# Tuning a nanobody against a FeoA family protein

The surface this nanobody covers is built around a short helix and its flanking loops. Lysine and arginine give one end a positive charge, while isoleucine, valine, proline and glycine form a largely nonpolar stretch beside them. The target is a FeoA family protein from an unclassified Hydrogenobaculum, and the sequence may be just one domain of it.

Target: MRLVEATQDKELKIKGYVVKGHNENPGWKRKLISMGIVPGVSVKILRKDDRNMILKVYNSRISICNCLADKVEVE

Starting nanobody: QVQLQESGGGSVQAGGSLKLSCAASGRSISIDVFGWFRQAPGQDREFVATIPYSGRAYYADSVKGRFTISRDNAKNTGYLQMNSLKPEDTAVYYCAALDADNDDTGVVFDYWGQGTQVTVSS

In silico complex, binder last:
Amino acid sequence: MRLVEATQDKELKIKGYVVKGHNENPGWKRKLISMGIVPGVSVKILRKDDRNMILKVYNSRISICNCLADKVEVE
Amino acid sequence: QVQLQESGGGSVQAGGSLKLSCAASGRSISIDVFGWFRQAPGQDREFVATIPYSGRAYYADSVKGRFTISRDNAKNTGYLQMNSLKPEDTAVYYCAALDADNDDTGVVFDYWGQGTQVTVSS
Repeated sequence: MRLVEATQDKELKIKGYVVKGHNENPGWKRKLISMGIVPGVSVKILRKDDRNMILKVYNSRISICNCLADKVEVE
Repeated sequence: QVQLQESGGGSVQAGGSLKLSCAASGRSISIDVFGWFRQAPGQDREFVATIPYSGRAYYADSVKGRFTISRDNAKNTGYLQMNSLKPEDTAVYYCAALDADNDDTGVVFDYWGQGTQVTVSS
């Protein structure tokens, strides 16, 4: 399941990344990694709207765009 | 190409400590993330810890507070300090590395070591 599609307030585990299309944003993996979104990490969606979401990652709260959340697979 | 070589595995009694090392070698290497994974007999490979070249380390809940991942960027070497070891920590430990410039695949870790055995007896 994609992180962008995931249920709010449910604990999710990052499974991996998904490549969509060929016109990628260079550095998207490095951006996700810098935010702590790496395989094996648990996250929770605290809020989301039509463009962005707030994630709890470890002891931090971060904002990511839905475009990046769509590159992330969770379970 | 990057080659990863783990070292520091062995046998220890419960409550003991071990420090694993992962030396990366190769031409013009850039290691954006070091990771440690482990696999016990009959189980799937399990995430242990990751550390990006800058930023904070992340840990599996089962090892938080007992394990510390670190890296020495000048030596291209990652480390896993394992304290308060338990028999359930017994596994083959694998080092993994990511070069984040490879944006055209969904592969997370590009390079894997051969593994080093850690055995914790009660």

Numbering runs sequentially along each chain rather than following an antibody scheme. Every structure and binding change here is a computed prediction, not an observation.

At the start, binder D32 and D101 form salt bridges with target R30, and the CDR3 backbone hydrogen-bonds to target K29. Binder V33 and L98 lie against target I33, while binder Y58 rests on target G36, V41 and Y58. Each design modifies the incumbent, the best sequence so far, and is compared with it.

## 1. F to Y at position 109

Swapped into the starting nanobody, F to Y at position 109 is predicted to boost binding. This CDR3 phenylalanine makes no lasting target contact, whereas tyrosine lies against target P39 and hydrogen-bonds to its backbone, plausibly through the added hydroxyl. The pose shifts too: binder P52 reaches target I33, and binder D103 lets go of target G27 and W28. This design becomes the incumbent.

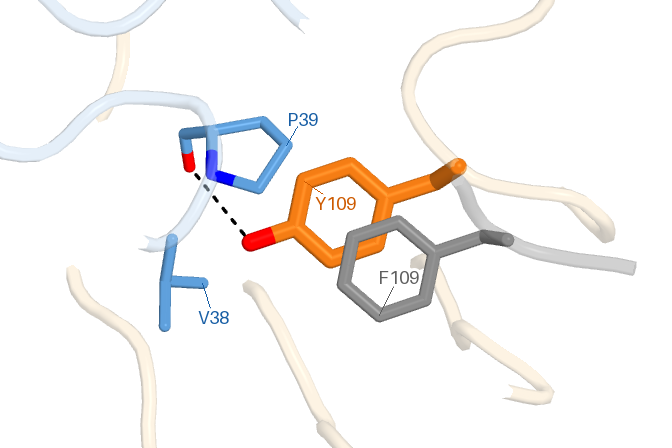
F to Y at position 109 beside target V38 and P39, with the old side chain gray, the new one orange and target residues blue. The close-ups each come from a single predicted structure, whose polar contacts are dashed; the text follows the consensus of the predictions, so the two can differ.

## 2. D to E at position 32 and Y to S at position 58

For D to E at position 32 with Y to S at position 58, the computed verdict is unfavorable. In the incumbent, CDR1's D32 pairs with target R30, and CDR2's Y58 covers target G36, V41 and Y58. Serine could hardly replace that broad ring, but the variant has no reliable pose, and neither substitution can be singled out. Both are dropped.

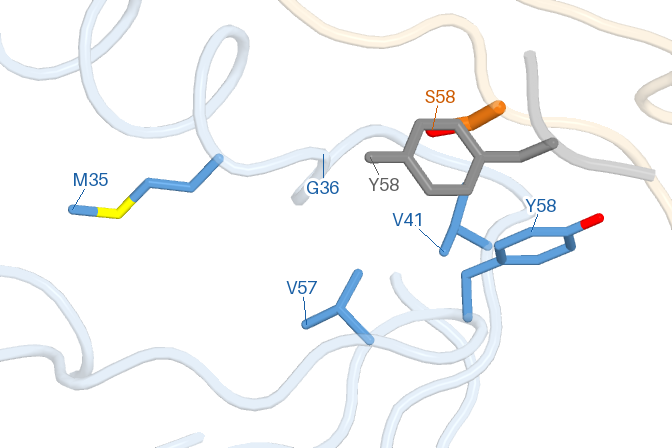
Y to S at position 58, with target M35, G36, V41, V57 and Y58.

## 3. D to T at position 103

D to T at position 103 is a probable wash in the model. The CDR3 aspartate only grazes target V19, and threonine only grazes V19 and K29. Trading one short, loosely engaged side chain for another seems to matter little, so the aspartate stays.

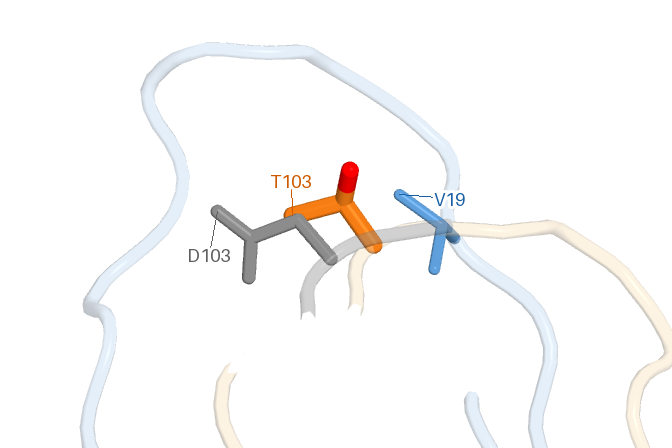
D to T at position 103, near target V19.

## 4. R to K at position 56 and Y to D at position 109

Together, R to K at position 56 and Y to D at position 109 are predicted to make the nanobody bind far worse. Beforehand, CDR2's R56 hydrogen-bonds to target S60, and Y109 holds target P39. No dependable pose emerges afterward. Aspartate looks a poor partner for a proline ring and a backbone carbonyl, though this pair alone cannot establish the cause. Neither is kept.

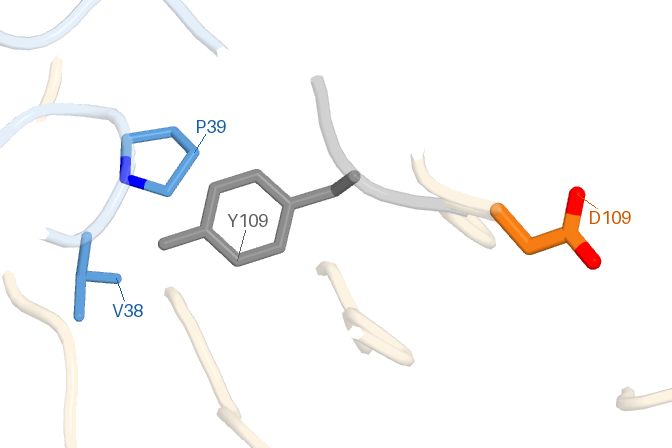
Y to D at position 109, with the variant laid onto the earlier design's pose near target V38 and P39.

## 5. R to K at position 56

On its own, R to K at position 56 leaves predicted binding about the same. Lysine keeps the charge but merely brushes target S60, so the arginine's hydrogen bond appears dispensable. This also points to the aspartate at 109 as the main liability in design 4. The incumbent keeps R56.

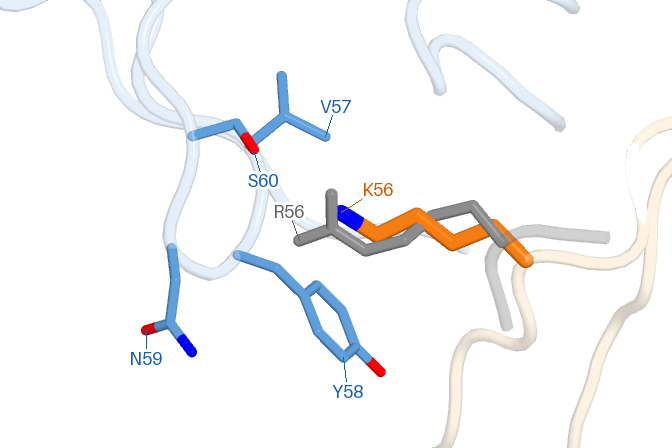
R to K at position 56, beside target V57, Y58, N59 and S60.

## 6. P to Y at position 52

P to Y at position 52 comes out unfavorable in the prediction. The compact CDR2 proline sits against target I33 on the helix. Tyrosine may crowd that spot or change the loop's shape, but without a trustworthy pose for the variant this is conjecture. Proline stays.

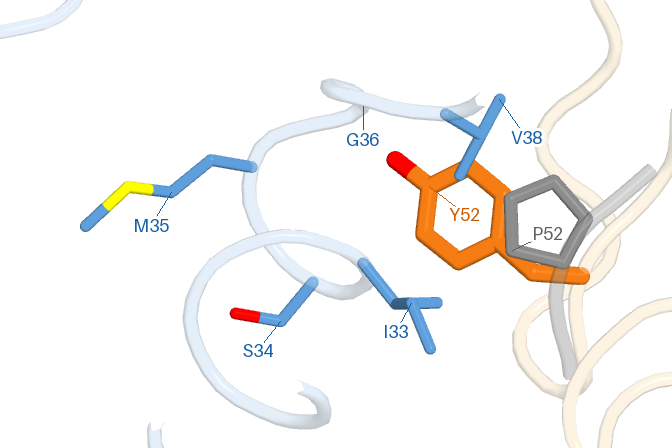
P to Y at position 52, with target I33, S34, M35, G36 and V38.

## 7. D to E at position 32

Taken alone, D to E at position 32 is a probable impairment in the model. Glutamate keeps the salt bridge to target R30 and also lies against it, but the pose moves. Binder Y109 loses its hydrogen bond to target P39, and binder A100 trades packing on target K29 and R30 for a backbone hydrogen bond to R30. Despite other new contacts, the longer acid seems to seat the nanobody less well and is discarded. It could account for the loss in design 2, leaving the serine's effect unknown.

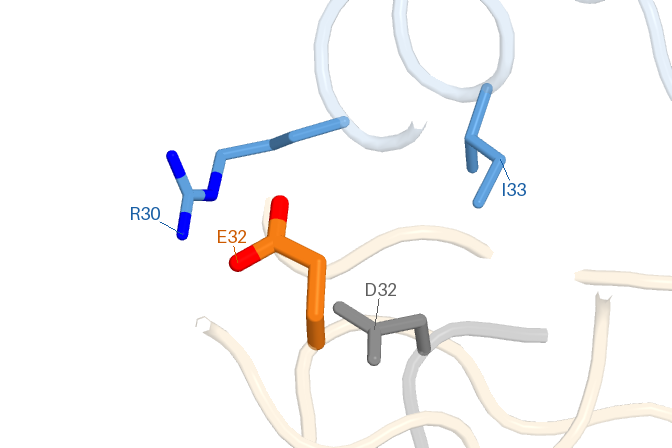
D to E at position 32, beside target R30 and I33.

## 8. I to E at position 31 and V to G at position 108

Combining I to E at position 31 with V to G at position 108 is predicted to make the nanobody bind far better. CDR1's isoleucine has no stable target contact, while glutamate forms a salt bridge with target R30 as binder D32 gives up its own. In CDR3, valine presses on target P39, whereas glycine only skims K15, G16 and P39.

Binder Y53 now settles on target R30 and I33, and binder D103 regains its hydrogen bond to target G27, although binder R56 releases target S60 and binder A100 leaves target K29. A better-placed acid, relief of crowding, or both could explain the gain. The pair enters the incumbent together.

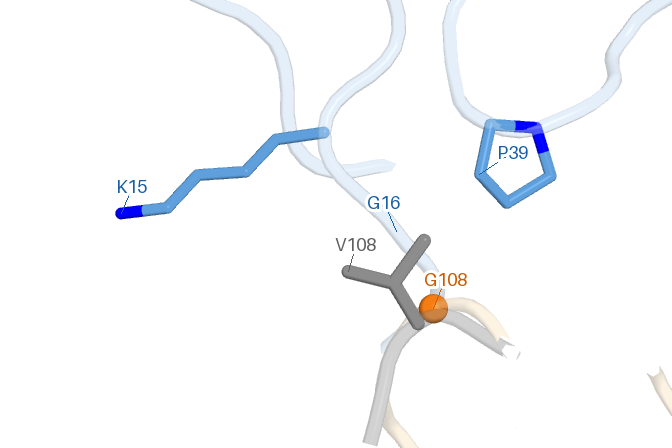
V to G at position 108, facing target K15, G16 and P39.

## 9. P to F at position 52

Placed in the new incumbent, P to F at position 52 weakens predicted binding. Phenylalanine reaches beyond target I33 to G36 and V38, and a few contacts appear elsewhere. However, binder E31 loses its salt bridge to target R30, binder T50 leaves target V38, and binder Y59 loses a backbone hydrogen bond to target Y58. With both aromatics faring worse, a large ring here probably disturbs its neighbors. Proline is retained.

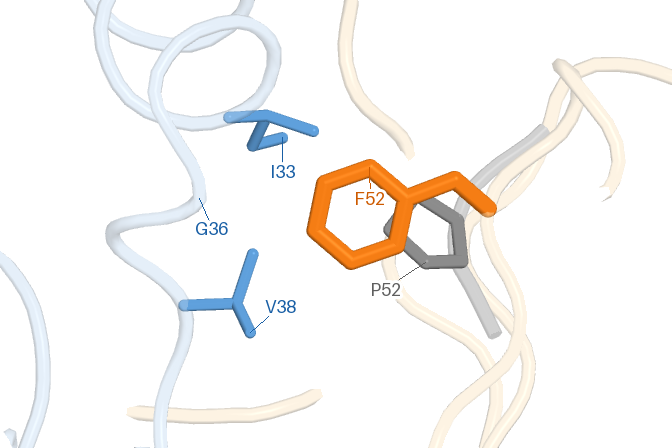
P to F at position 52, against target I33, G36 and V38.

## 10. Y to F at position 109

The computed call on Y to F at position 109 is unfavorable. The ring still rests on target P39, but the hydrogen bond to its backbone is gone, with nothing else visibly changed. This reversal of design 1 is good evidence that the hydroxyl itself matters, and tyrosine stays.

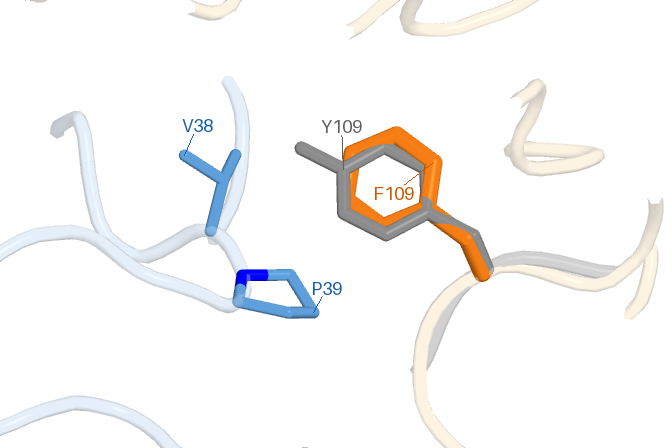
Y to F at position 109, beside target V38 and P39.

## 11. Y to Q at position 53

Y to Q at position 53 is expected to be a wash. The CDR2 tyrosine lies across target R30 and I33, which glutamine hardly reaches. Binder A100 also comes off R30, while binder D103 gains a hydrogen bond to the target K29 backbone. Either these changes offset each other or the ring contributes little. The incumbent stands.

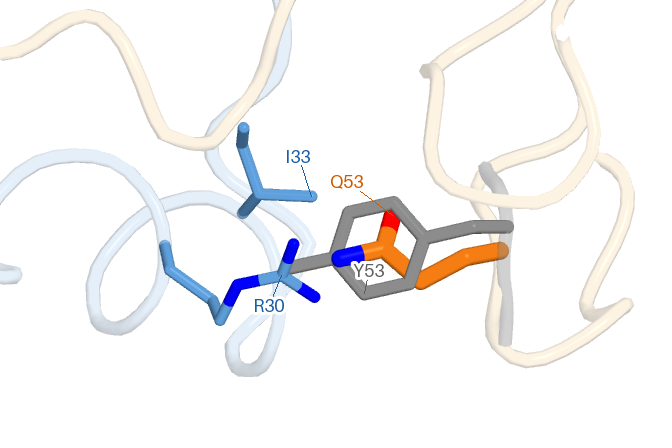
Y to Q at position 53, near target R30 and I33.

## 12. G to Q at position 108

G to Q at position 108 makes the nanobody a weaker binder in the model. Glutamine packs against target P39, which glycine only skims, but binder L98 loses that same proline and binder T50 loses target V38. The added side chain seems to act as a wedge, holding its neighbors off the surface. Glycine stays.

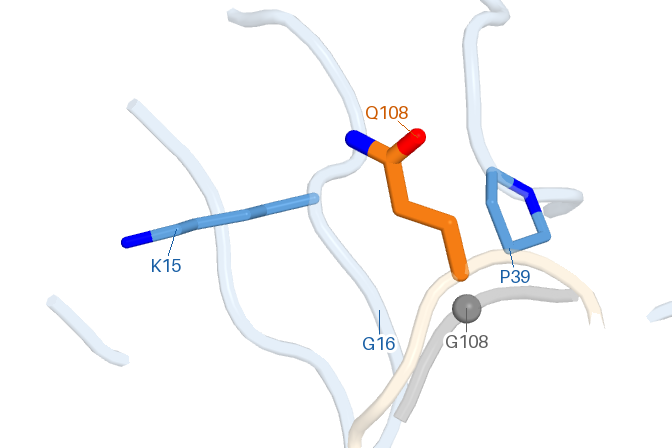
G to Q at position 108, with target K15, G16 and P39.

## 13. G to R at position 108

Introduced into the incumbent, G to R at position 108 is predicted to impair binding severely. Arginine lies against target K15 and P39, while binder T50 again leaves target V38 and binder Y109 loses its hydrogen bond. Bulk is the likely common problem with glutamine, and a positive charge beside K15 may compound it. Arginine is rejected.

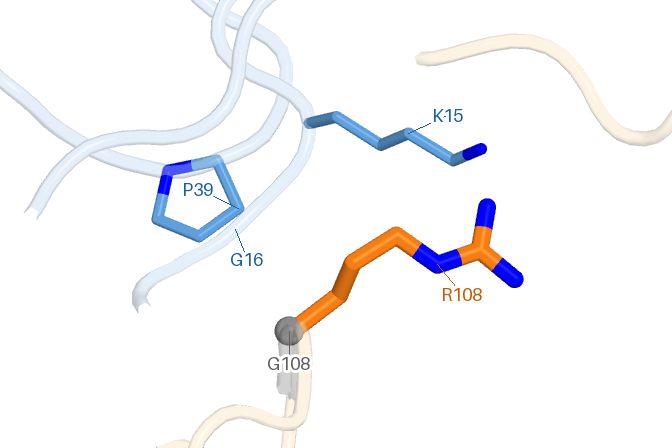
G to R at position 108, with target K15, G16 and P39.

## 14. E to Y at position 31 and D to N at position 103

The prediction for E to Y at position 31 with D to N at position 103 is unfavorable. Tyrosine forfeits the salt bridge to target R30 and finds no steady replacement. Where aspartate hydrogen-bonds to the target G27 backbone and leans on W28, asparagine only brushes V19, W28 and K29. Binder A100 also leaves target R30. Each substitution removes an acid near a basic patch, so either could be responsible. Neither is carried forward.

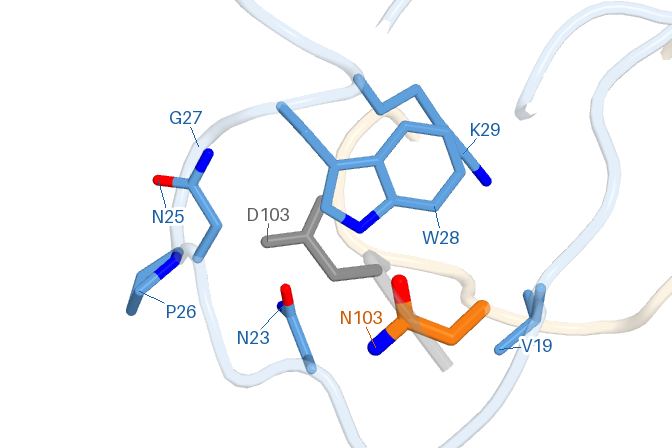
D to N at position 103, with target V19, N23, N25, P26, G27, W28 and K29.

## 15. D to Y at position 103

D to Y at position 103 is a probable improvement in the model. Going beyond the aspartate's hold on target G27 and W28, tyrosine packs against P26, W28 and K29 and hydrogen-bonds to the backbone of G27, W28 and K29. A broad ring with a polar tip appears to suit this junction of loop and helix, outweighing binder T105's lost hydrogen bonds to target K29. This design becomes the incumbent.

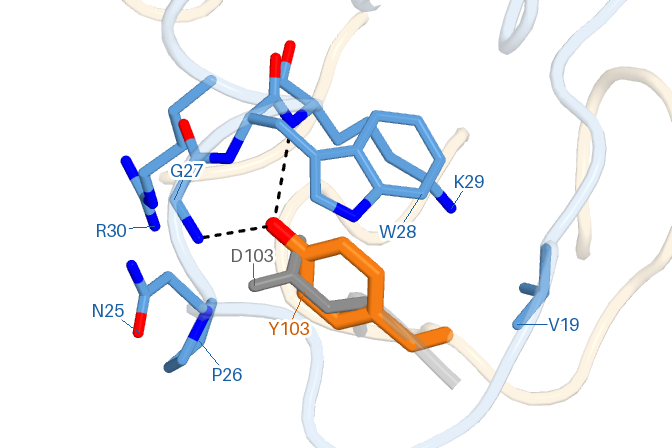
D to Y at position 103, with target V19, N25, P26, G27, W28, K29 and R30.

## 16. Y to R at position 103

With Y to R at position 103, the nanobody is expected to bind worse. The tyrosine's packing and hydrogen bonds along target P26 to K29 vanish, leaving arginine just grazing target V19. Size alone is apparently not enough, and nearby target K29 and R30 may repel the positive charge. Tyrosine is kept.

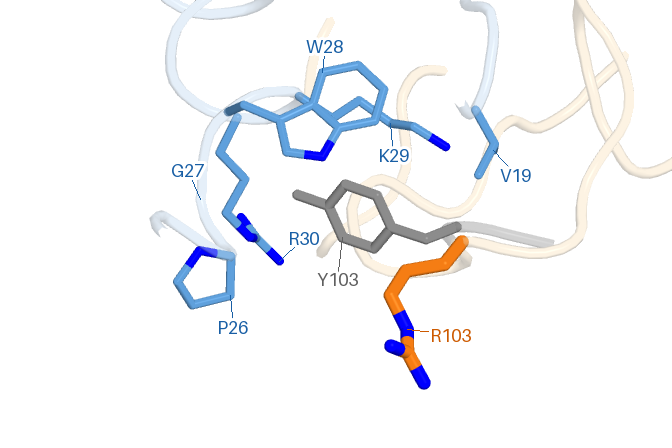
Y to R at position 103, with target V19, P26, G27, W28, K29 and R30.

## 17. A to E at position 100

Swapped into the incumbent, A to E at position 100 lowers predicted binding. The CDR3 alanine tucks against target R30. Glutamate keeps that contact, adds a salt bridge to R30 and reaches target I33, but binder Y53 loses both residues. Since design 11 tolerates weaker contact at 53, that loss is an incomplete explanation. Another acid near binder E31 and D101 may cost more in repulsion and desolvation than it returns. Alanine stays.

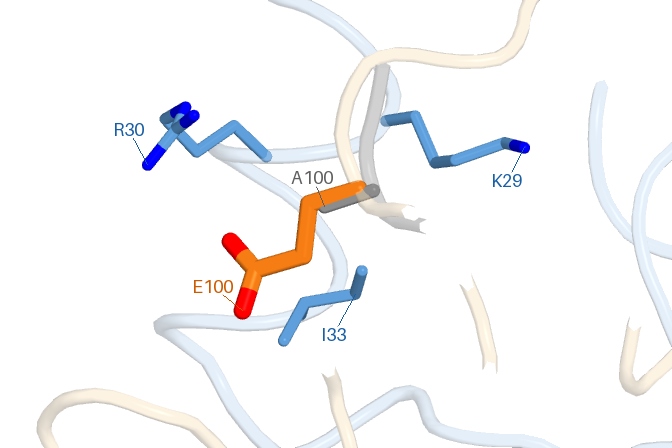
A to E at position 100, beside target K29, R30 and I33.

## What this target wants from a binder

The best design overall is design 15, which carries I to E at position 31, D to Y at position 103, V to G at position 108 and F to Y at position 109. It is predicted to bind far better than the starting nanobody, with moderate confidence in the modelled interface.

Final nanobody: QVQLQESGGGSVQAGGSLKLSCAASGRSISEDVFGWFRQAPGQDREFVATIPYSGRAYYADSVKGRFTISRDNAKNTGYLQMNSLKPEDTAVYYCAALDADNYDTGVGYDYWGQGTQVTVSS

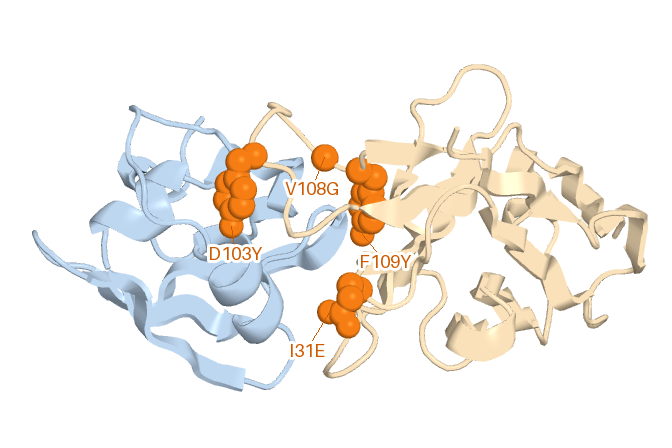
The whole final complex, with the target pale blue, the binder pale orange and side chains that differ from the start as orange spheres.

The predictions favor tyrosines at binder positions 103 and 109, each combining ring packing with hydrogen bonding to the target backbone, the first along P26 to K29 and the second at P39. They also favor acids at binder 31 and 101 facing target R30, and glycine at binder 108, although the gains from E31 and G108 are never separated.

Between these sites, binder V33 and P52 cover target I33, and binder L98 covers target Y17 and P39. Binder Y58 rests on target G36, V41 and Y58, though its contribution is not tested alone. Binder positions 53 and 56 look more forgiving, accepting glutamine and lysine respectively.

The model disfavors aromatics at binder 52, long side chains at 108, arginine at 103, glutamate at 32 or 100, and loss of the tyrosine at 109. Several of these add a local contact while dislodging others, so a new side chain is best judged by what it does to the whole interface.